A helical minibinder against a BrnT family toxin

The site on this bacterial BrnT family toxin poses a mixed chemical problem. Aromatic and aliphatic side chains lie among acidic residues, asparagines and exposed backbone, much of it in loops. A binder has to cover the greasy parts without stranding the polar groups beside them. Nothing here was measured in a lab: the structures are predictions, and every effect was judged by computation.

The target sequence: MEIFEGIDGFQWDVSNIEKNHLKHDVLSSECEEIFFNNPLLVFEDIKHSHHEARYYVLGKTNNNRSLFVVFAVRNKLIRVISARDMSKKERSIYETEAKKNTDV

The starting binder, 67 residues in three helices: QNEEKKAIKQIIKNLKEIMESEDKEELKKAAKAFKKLFEKLRKTMKDKRLLLKFNFALVALEKKVQQ

Folding the sequences together gives this model.
């Protein structure tokens, strides 16, 4: 998790700003929201980390929409690669892990 | 605002220091306290960069609690 110590924000440009909106009805603003809502589950995507580390997150938007987001870190910025609603399996993982973090 | 930035940087530093603890109950209490503080700051802080750094540090702490 030390790899995230230098994160300064998000990287959006013409190649990714509307991609997930057009494909999955997920706005760039919704992608950003999940990084500020808890619980937020972050995993390294070893299978897709060939020449640049990739991560995926399971999180909630401000309106409680459950998202799966894949990102890379470039120049201390989060670059969203893909974003969509969680699958049933991903929602189950999220709920199980979130329960461990909220029993306080 | 400069005092707010200084305070958040100190919070993040304190969070990283507590992660060196081997006491799971201390880590759990710290995670709860930092999470509550994050939620308060998220509503009032304008510097999203520092909030993002804080939340990632908090995620790391929560992961350590589960180890």
């Amino acid at each position: 998790m030390e790899i995230f110590e230098g994160i300064d924000g998000f990287q959006w440009d013409v190649s990714n700003i509307e991609k997930n909106h057009l494909k999955h009805d997920v706005l760039s603003s919704e992608c950003e929201e999940i990084f500020f809502n808890n619980p937020l589950l972050v995993f390294e995507d070893i299978k897709h980390s060939h020449h640049e580390a990739r991560y995926y997150v399971l999180g909630k938007t401000n309106n409680n929409r459950s998202l799966f987001v894949v990102f890379a870190v470039r120049n201390k910025l989060i670059r969203v690669i893909s974003a969509r609603d969680m699958s049933k399996k991903e929602r189950s993982i999220y709920e199980t892990e979130a329960k461990k973090n909220t029993d306080v | 605002q400069n005092e707010e930035k200084k305070a958040i940087k100190q919070i993040i530093k304190n969070l990283k220091e507590i992660m060196e603890s081997e006491d799971k109950e201390e880590l759990k209490k710290a995670a709860k306290a930092f999470k509550k503080l994050f939620e308060k700051l998220r509503k009032t802080m304008k510097d999203k960069r520092l909030l993002l750094k804080f939340n990632f540090a908090l995620v790391a702490l929560e992961k350590k609690v589960q180890q």

In the starting model, the binder's third helix ran across target F4, I7, F35 and F36. Its second helix reached target F36, N37 and the C-terminal tail, and its first offered a lysine to target E5. Each step was made on the parent, the best design up to that point, and compared with it.

The first step, K16→W/F56→L, was predicted to be strongly beneficial and became the parent. Binder K16 had formed a salt bridge with target E5, whereas the tryptophan lay against both E5 and F4. Binder F56 had reached target F4, I7, F35 and I78, and the leucine kept only F4 and I7. The indole may cover F4 usefully, and the leucine may let the helix sit more comfortably, but their contributions could not be separated.

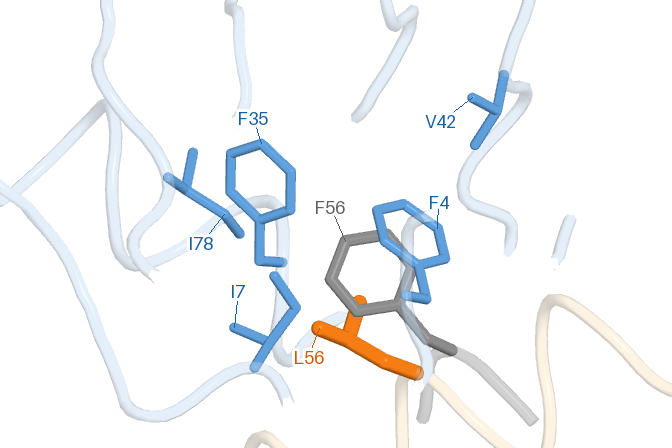
F56→L beside target F4, I7, F35, V42 and I78, with the old side chain gray, the new one orange and target residues blue. Dashes in these pictures mark polar contacts in a single prediction; the description keeps to bonds found in a majority of the models.

W16→F/K48→Y/R49→H/L52→N scored far below the parent, with no reliable binding pose. In the parent, binder L52 rested on target G9, F10 and F36, and R49 lay against D8. Putting an amide in that nonpolar seat is a plausible cause, though the smaller ring at 16 or either other substitution could share the blame.

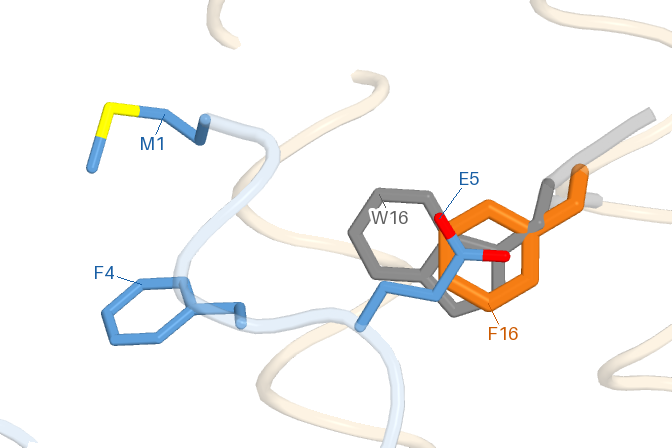
W16→F, laid onto the parent's pose, with target M1, F4 and E5.

Predicted affinity fell sharply with L56→Y/Q66→M, and again the binder could not be placed with confidence. Tyrosine would bring bulk and a hydroxyl to the leucine's spot against target F4 and I7. Methionine, for its part, could not reproduce the hydrogen bond from binder Q66 to target N101.

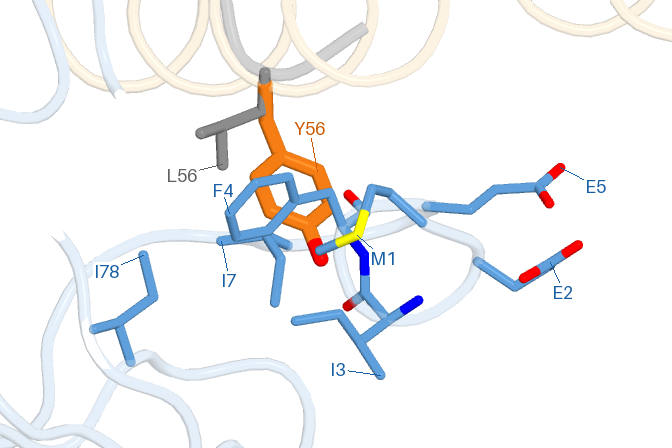
L56→Y, laid onto the parent's pose, near target F4, I7 and I78.

K48→F/V59→M came out far behind in the prediction. The phenylalanine leaned on target F36, which the lysine had only grazed, and the methionine added target F4 to the valine's contact with L40. Meanwhile binder K53 lost its packing against target I7 and D8. The larger side chains may have gained local contact by disturbing the fit of the helix as a whole.

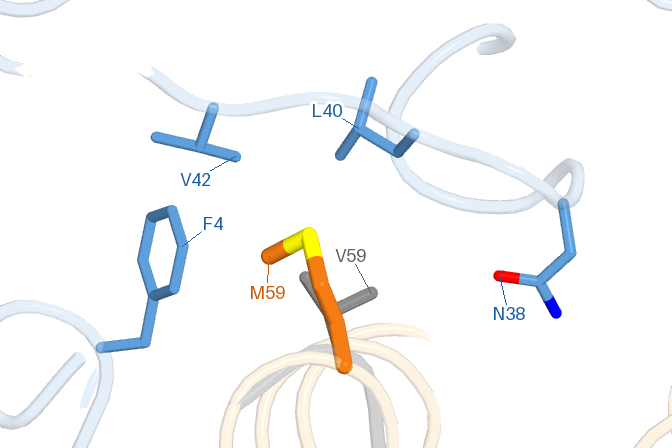
V59→M with target F4, N38, L40 and V42.

K35→A/L51→A was predicted to be deleterious. Binder position 35 had no stable contact before or after. Alanine at 51 still touched target F36, but binder R42 stopped packing on that ring and K53 on target D8. Thinner cover over F36 is a reasonable, if unproven, explanation.

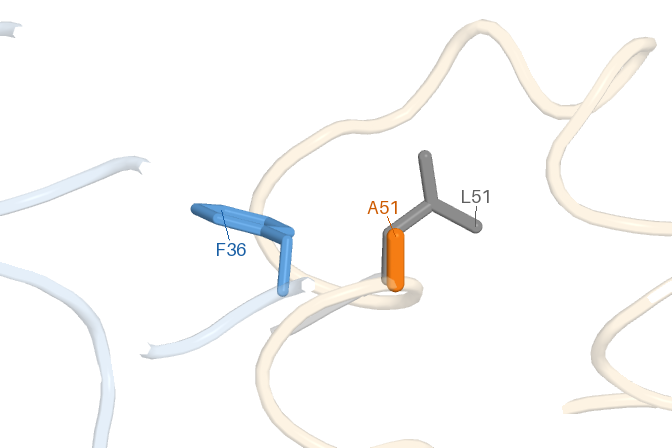
L51→A beside target F36.

The prediction for K32→R/L56→G was much worse, with no convincing pose. Binder K32 had no lasting hold on the target, so suspicion falls on the glycine. It removes the side chain that met target F4 and I7, and it also tends to destabilize a helix.

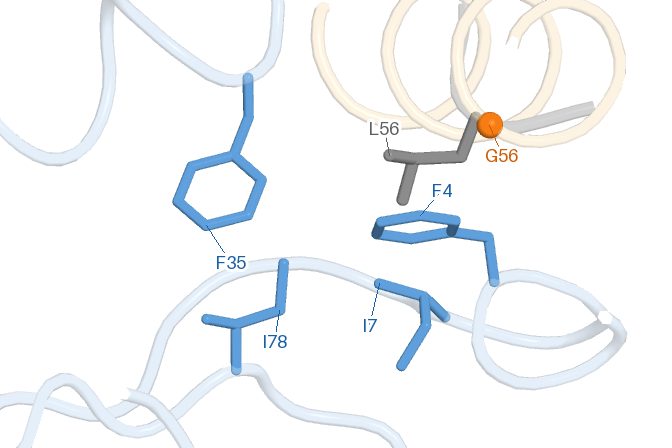
L56→G with target F4, I7, F35 and I78.

L51→W/K53→T also scored far below the parent. The threonine kept the lysine's hydrogen bond to the backbone of target I7 but gave up its packing and its salt bridge with D8. The tryptophan stayed on target F36, while binder R42 and N55 lost their contacts with that residue, including the arginine's hydrogen bond to its backbone. The indole may have crowded out its neighbours.

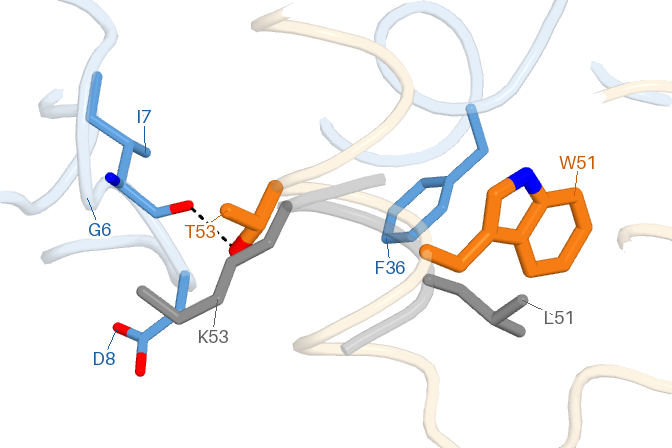
L51→W/K53→T with target G6, I7, D8 and F36.

F38→Y/R42→A/L56→Y/K63→S was predicted to bind far worse, and no dependable pose emerged. Alanine could not make the hydrogen bonds from binder R42 to target N37 and the F36 backbone, and the substitution at 63 removed a lysine that reached the backbone of target V42. Tyrosine at 56 had now twice accompanied a lost pose, though never on its own.

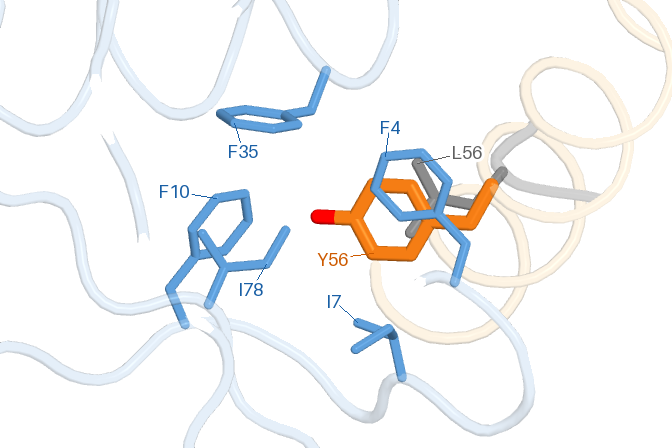
L56→Y with target F4, I7, F10, F35 and I78.

D23→T/R42→K/K48→R/K63→E was neutral in the prediction, and the parent stayed. Binder K42 preserved the arginine's hydrogen bonds, and R48 packed on target F36 while forming a new salt bridge with E32. Against that, binder E63 lost the hydrogen bond to the target V42 backbone, and binder E20 came close to the like charge of target E2. Position 23 had no steady contact either way. Gains and losses may have cancelled.

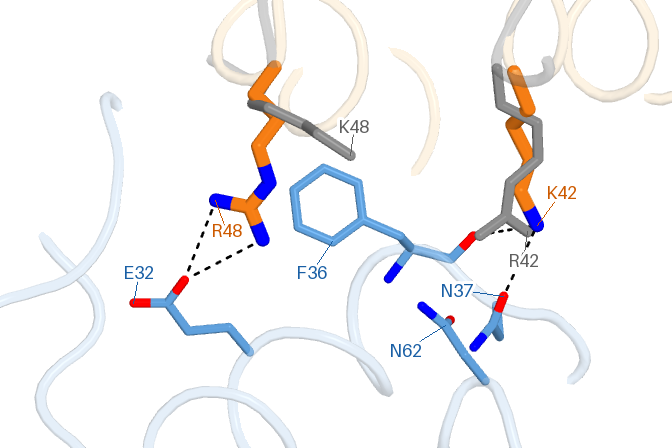
R42→K/K48→R with target E32, F36, N37 and N62.

With R42→K/K48→R alone, predicted affinity increased, and this design became the parent. Binder K42 again bonded to target N37 and the F36 backbone, although it no longer packed on F36. Binder R48 lay against that ring and paired with target E32. Arginine suits such a spot, since its flat guanidinium can rest on an aromatic ring while meeting a carboxylate, and it is the likelier source of the gain. By comparison, D23→T and K63→E together seem to have masked the benefit in the previous step.

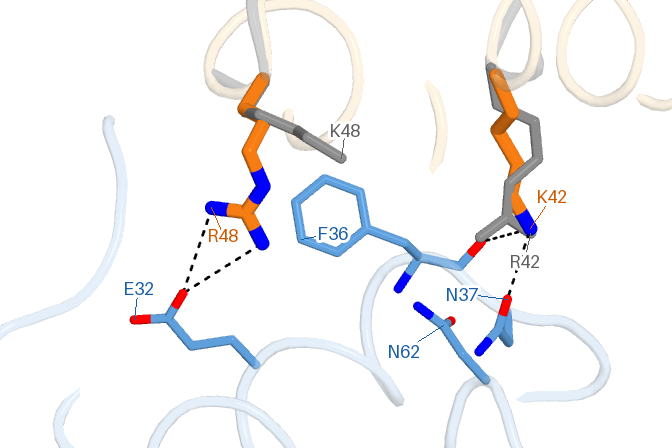
R42→K/K48→R beside target E32, F36, N37 and N62.

E17→S/S21→N/F38→Y/K63→E scored level with the parent and was not kept. Binder positions 17 and 21 made no stable contact. The tyrosine exchanged the phenylalanine's packing on target F36 for a hydrogen bond to its backbone, while the glutamate lost the lysine's bond to target V42 and only brushed M1. This looks like a roughly even trade.

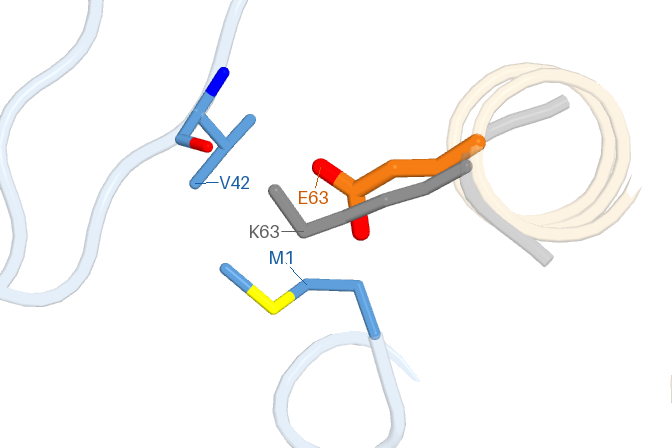
K63→E with target M1 and V42.

K35→Q/T44→V made no appreciable difference to the prediction either, and was left behind. The glutamine dropped the contact that binder K35 now had with target N38, and position 44 stayed off the interface. That contact apparently contributed little.

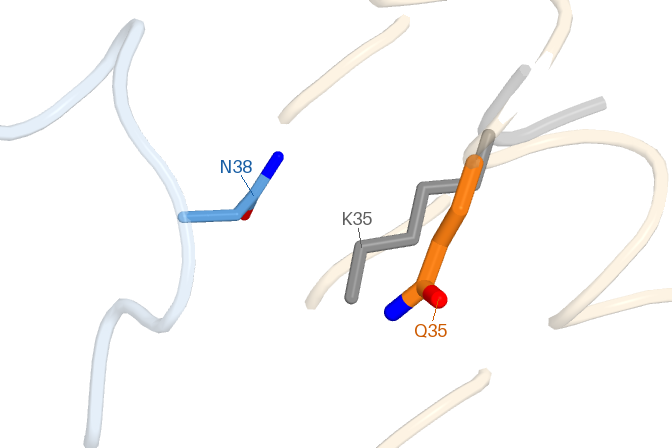
K35→Q near target N38.

L56→F/A60→V was predicted to be strongly deleterious. The restored phenylalanine reached beyond target F4 and I7 to F35, F71 and I78, and the valine pressed on M1, which the alanine had hardly touched. Binder N55, however, lost its packing on target F36. Richer contacts did not make a better score. The result fits a preference for leucine at 56, but valine, a poorer helix former than alanine, could also be responsible.

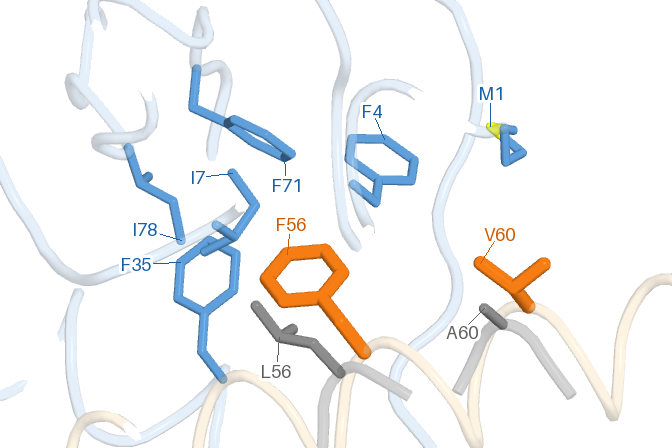
L56→F/A60→V with target M1, F4, I7, F35, F71 and I78.

K53→A/E62→S was predicted to be neutral, so the parent was retained. The alanine surrendered the hydrogen bond to the target I7 backbone and the salt bridge with D8, while binder L52 picked up contact with I7. Position 62 only skimmed the target's tail in either form. The lysine's polar contacts therefore seem dispensable, which points to the tryptophan, or threonine's poor fit in a helix, as the trouble with L51→W/K53→T.

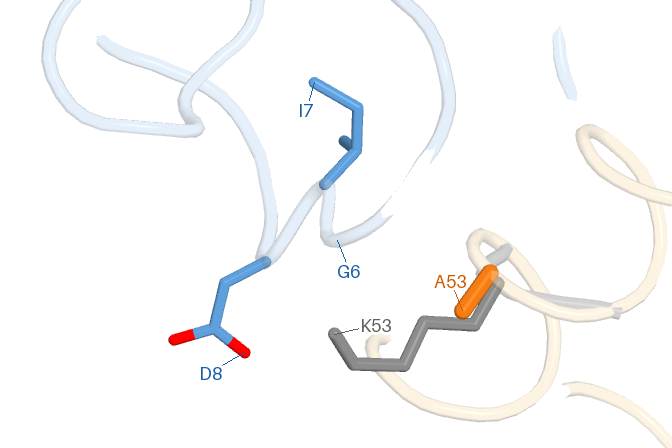
K53→A with target G6, I7 and D8.

E39→R/R48→H/L51→V/N55→G brought a large decrease in predicted affinity. Histidine lost the salt bridge with target E32 and most of the contact with F36, although valine still touched that ring. Glycine erased everything binder N55 had done: packing on target F36 and hydrogen bonding to N38 and the F35 backbone. Binder R39 found no partner. Several supports around F36 went at once, so none can be singled out.

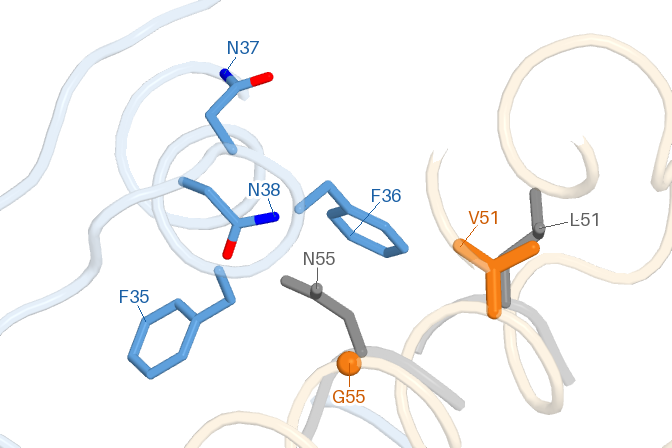
L51→V/N55→G with target F35, F36, N37 and N38.

K28→I/F38→Y/K63→E/V65→I came out ahead in the prediction and became the parent. Binder Y38 again bonded to the target F36 backbone, and E63 kept contact with M1 but not V42. Both isoleucines lightly touched target T102. Nearby, binder A31 packed on T102, and binder K35 bonded to its backbone and lay against target V104, while binder Q66 lost its bond to N101. Since the substitutions at 38 and 63 had appeared in a neutral step, the isoleucines may have made the difference by helping to seat the target's tail.

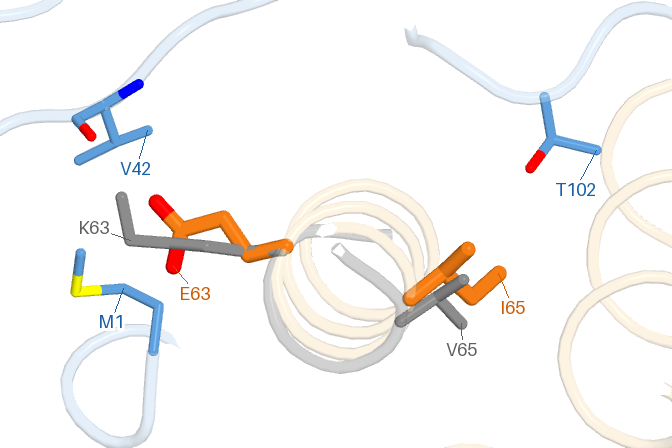
K63→E/V65→I with target M1, V42 and T102.

L52→F/A60→G was predicted to bind worse. The ring kept the leucine's contacts with target G9, F10, F35 and F36 and added I7, D8 and I78, but binder R49 lost its packing on D8 and K53 on I7. The glycine lost a faint touch on target M1. Either crowding by the ring or a more flexible helix could account for the drop.

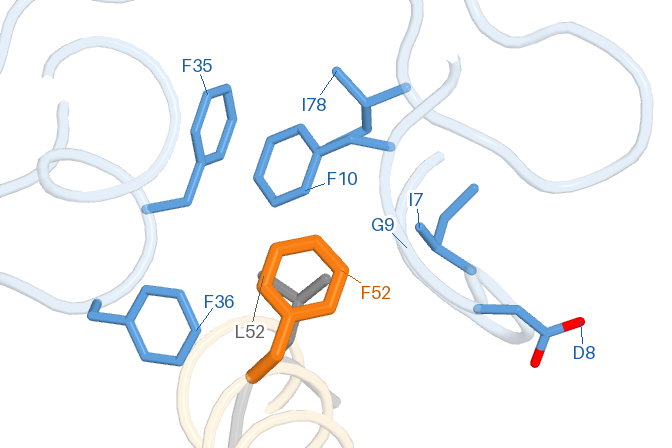
L52→F with target I7, D8, G9, F10, F35, F36 and I78.

E39→S/L52→K scored far below the parent and gave no trustworthy pose. Binder E39 had only a marginal contact with target N38, so the likelier cause is the charge introduced among target F10, F35 and F36. Asparagine at 52 had accompanied the same result.

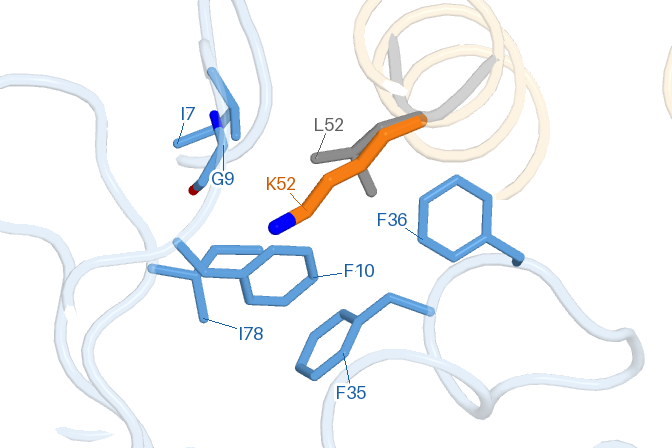
L52→K, laid onto the parent's pose, with target I7, G9, F10, F35, F36 and I78.

The best design carried K16→W/K28→I/F38→Y/R42→K/K48→R/F56→L/K63→E/V65→I. It had a confidently modelled interface and was predicted to bind far better than the start.

Its sequence: QNEEKKAIKQIIKNLWEIMESEDKEELIKAAKAFKKLYEKLKKTMKDRRLLLKFNLALVALEEKIQQ

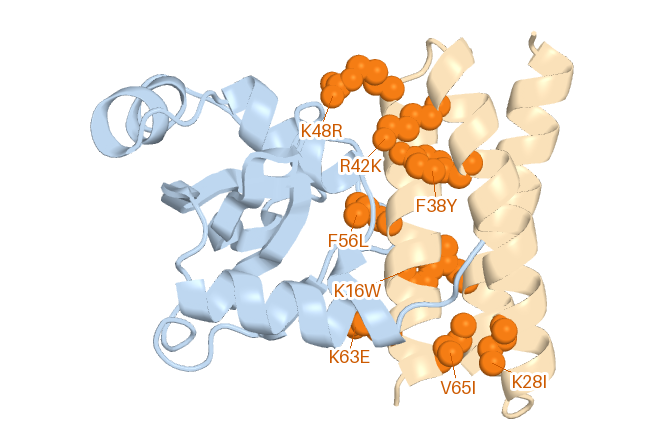
The final complex, with the target pale blue, the binder pale orange and side chains that differ from the start as orange spheres.

For this target, the predictions favor moderately sized hydrophobic side chains along the binder's third helix: leucine at 52 against target G9, F10, F35 and F36, leucine at 56 against F4 and I7, and valine at 59 against F4 and L40, with tryptophan at 16 also covering F4. Around target F36 they favor a mixed collar, with leucine at 51, arginine at 48 reaching target E32, and hydrogen-bond donors such as K42, N55 and Y38 for the nearby backbone and asparagines. Contact with the target's tail may add to this, whereas the binder's salt bridge from 53 to target D8 appears optional.

The predictions argue against polar or charged residues at 52, glycine in the third helix, and aromatic rings at 48, 51, 52 or 56, even where they touch more of the target. Because every substitution came with others, these preferences are inferences from recurring patterns.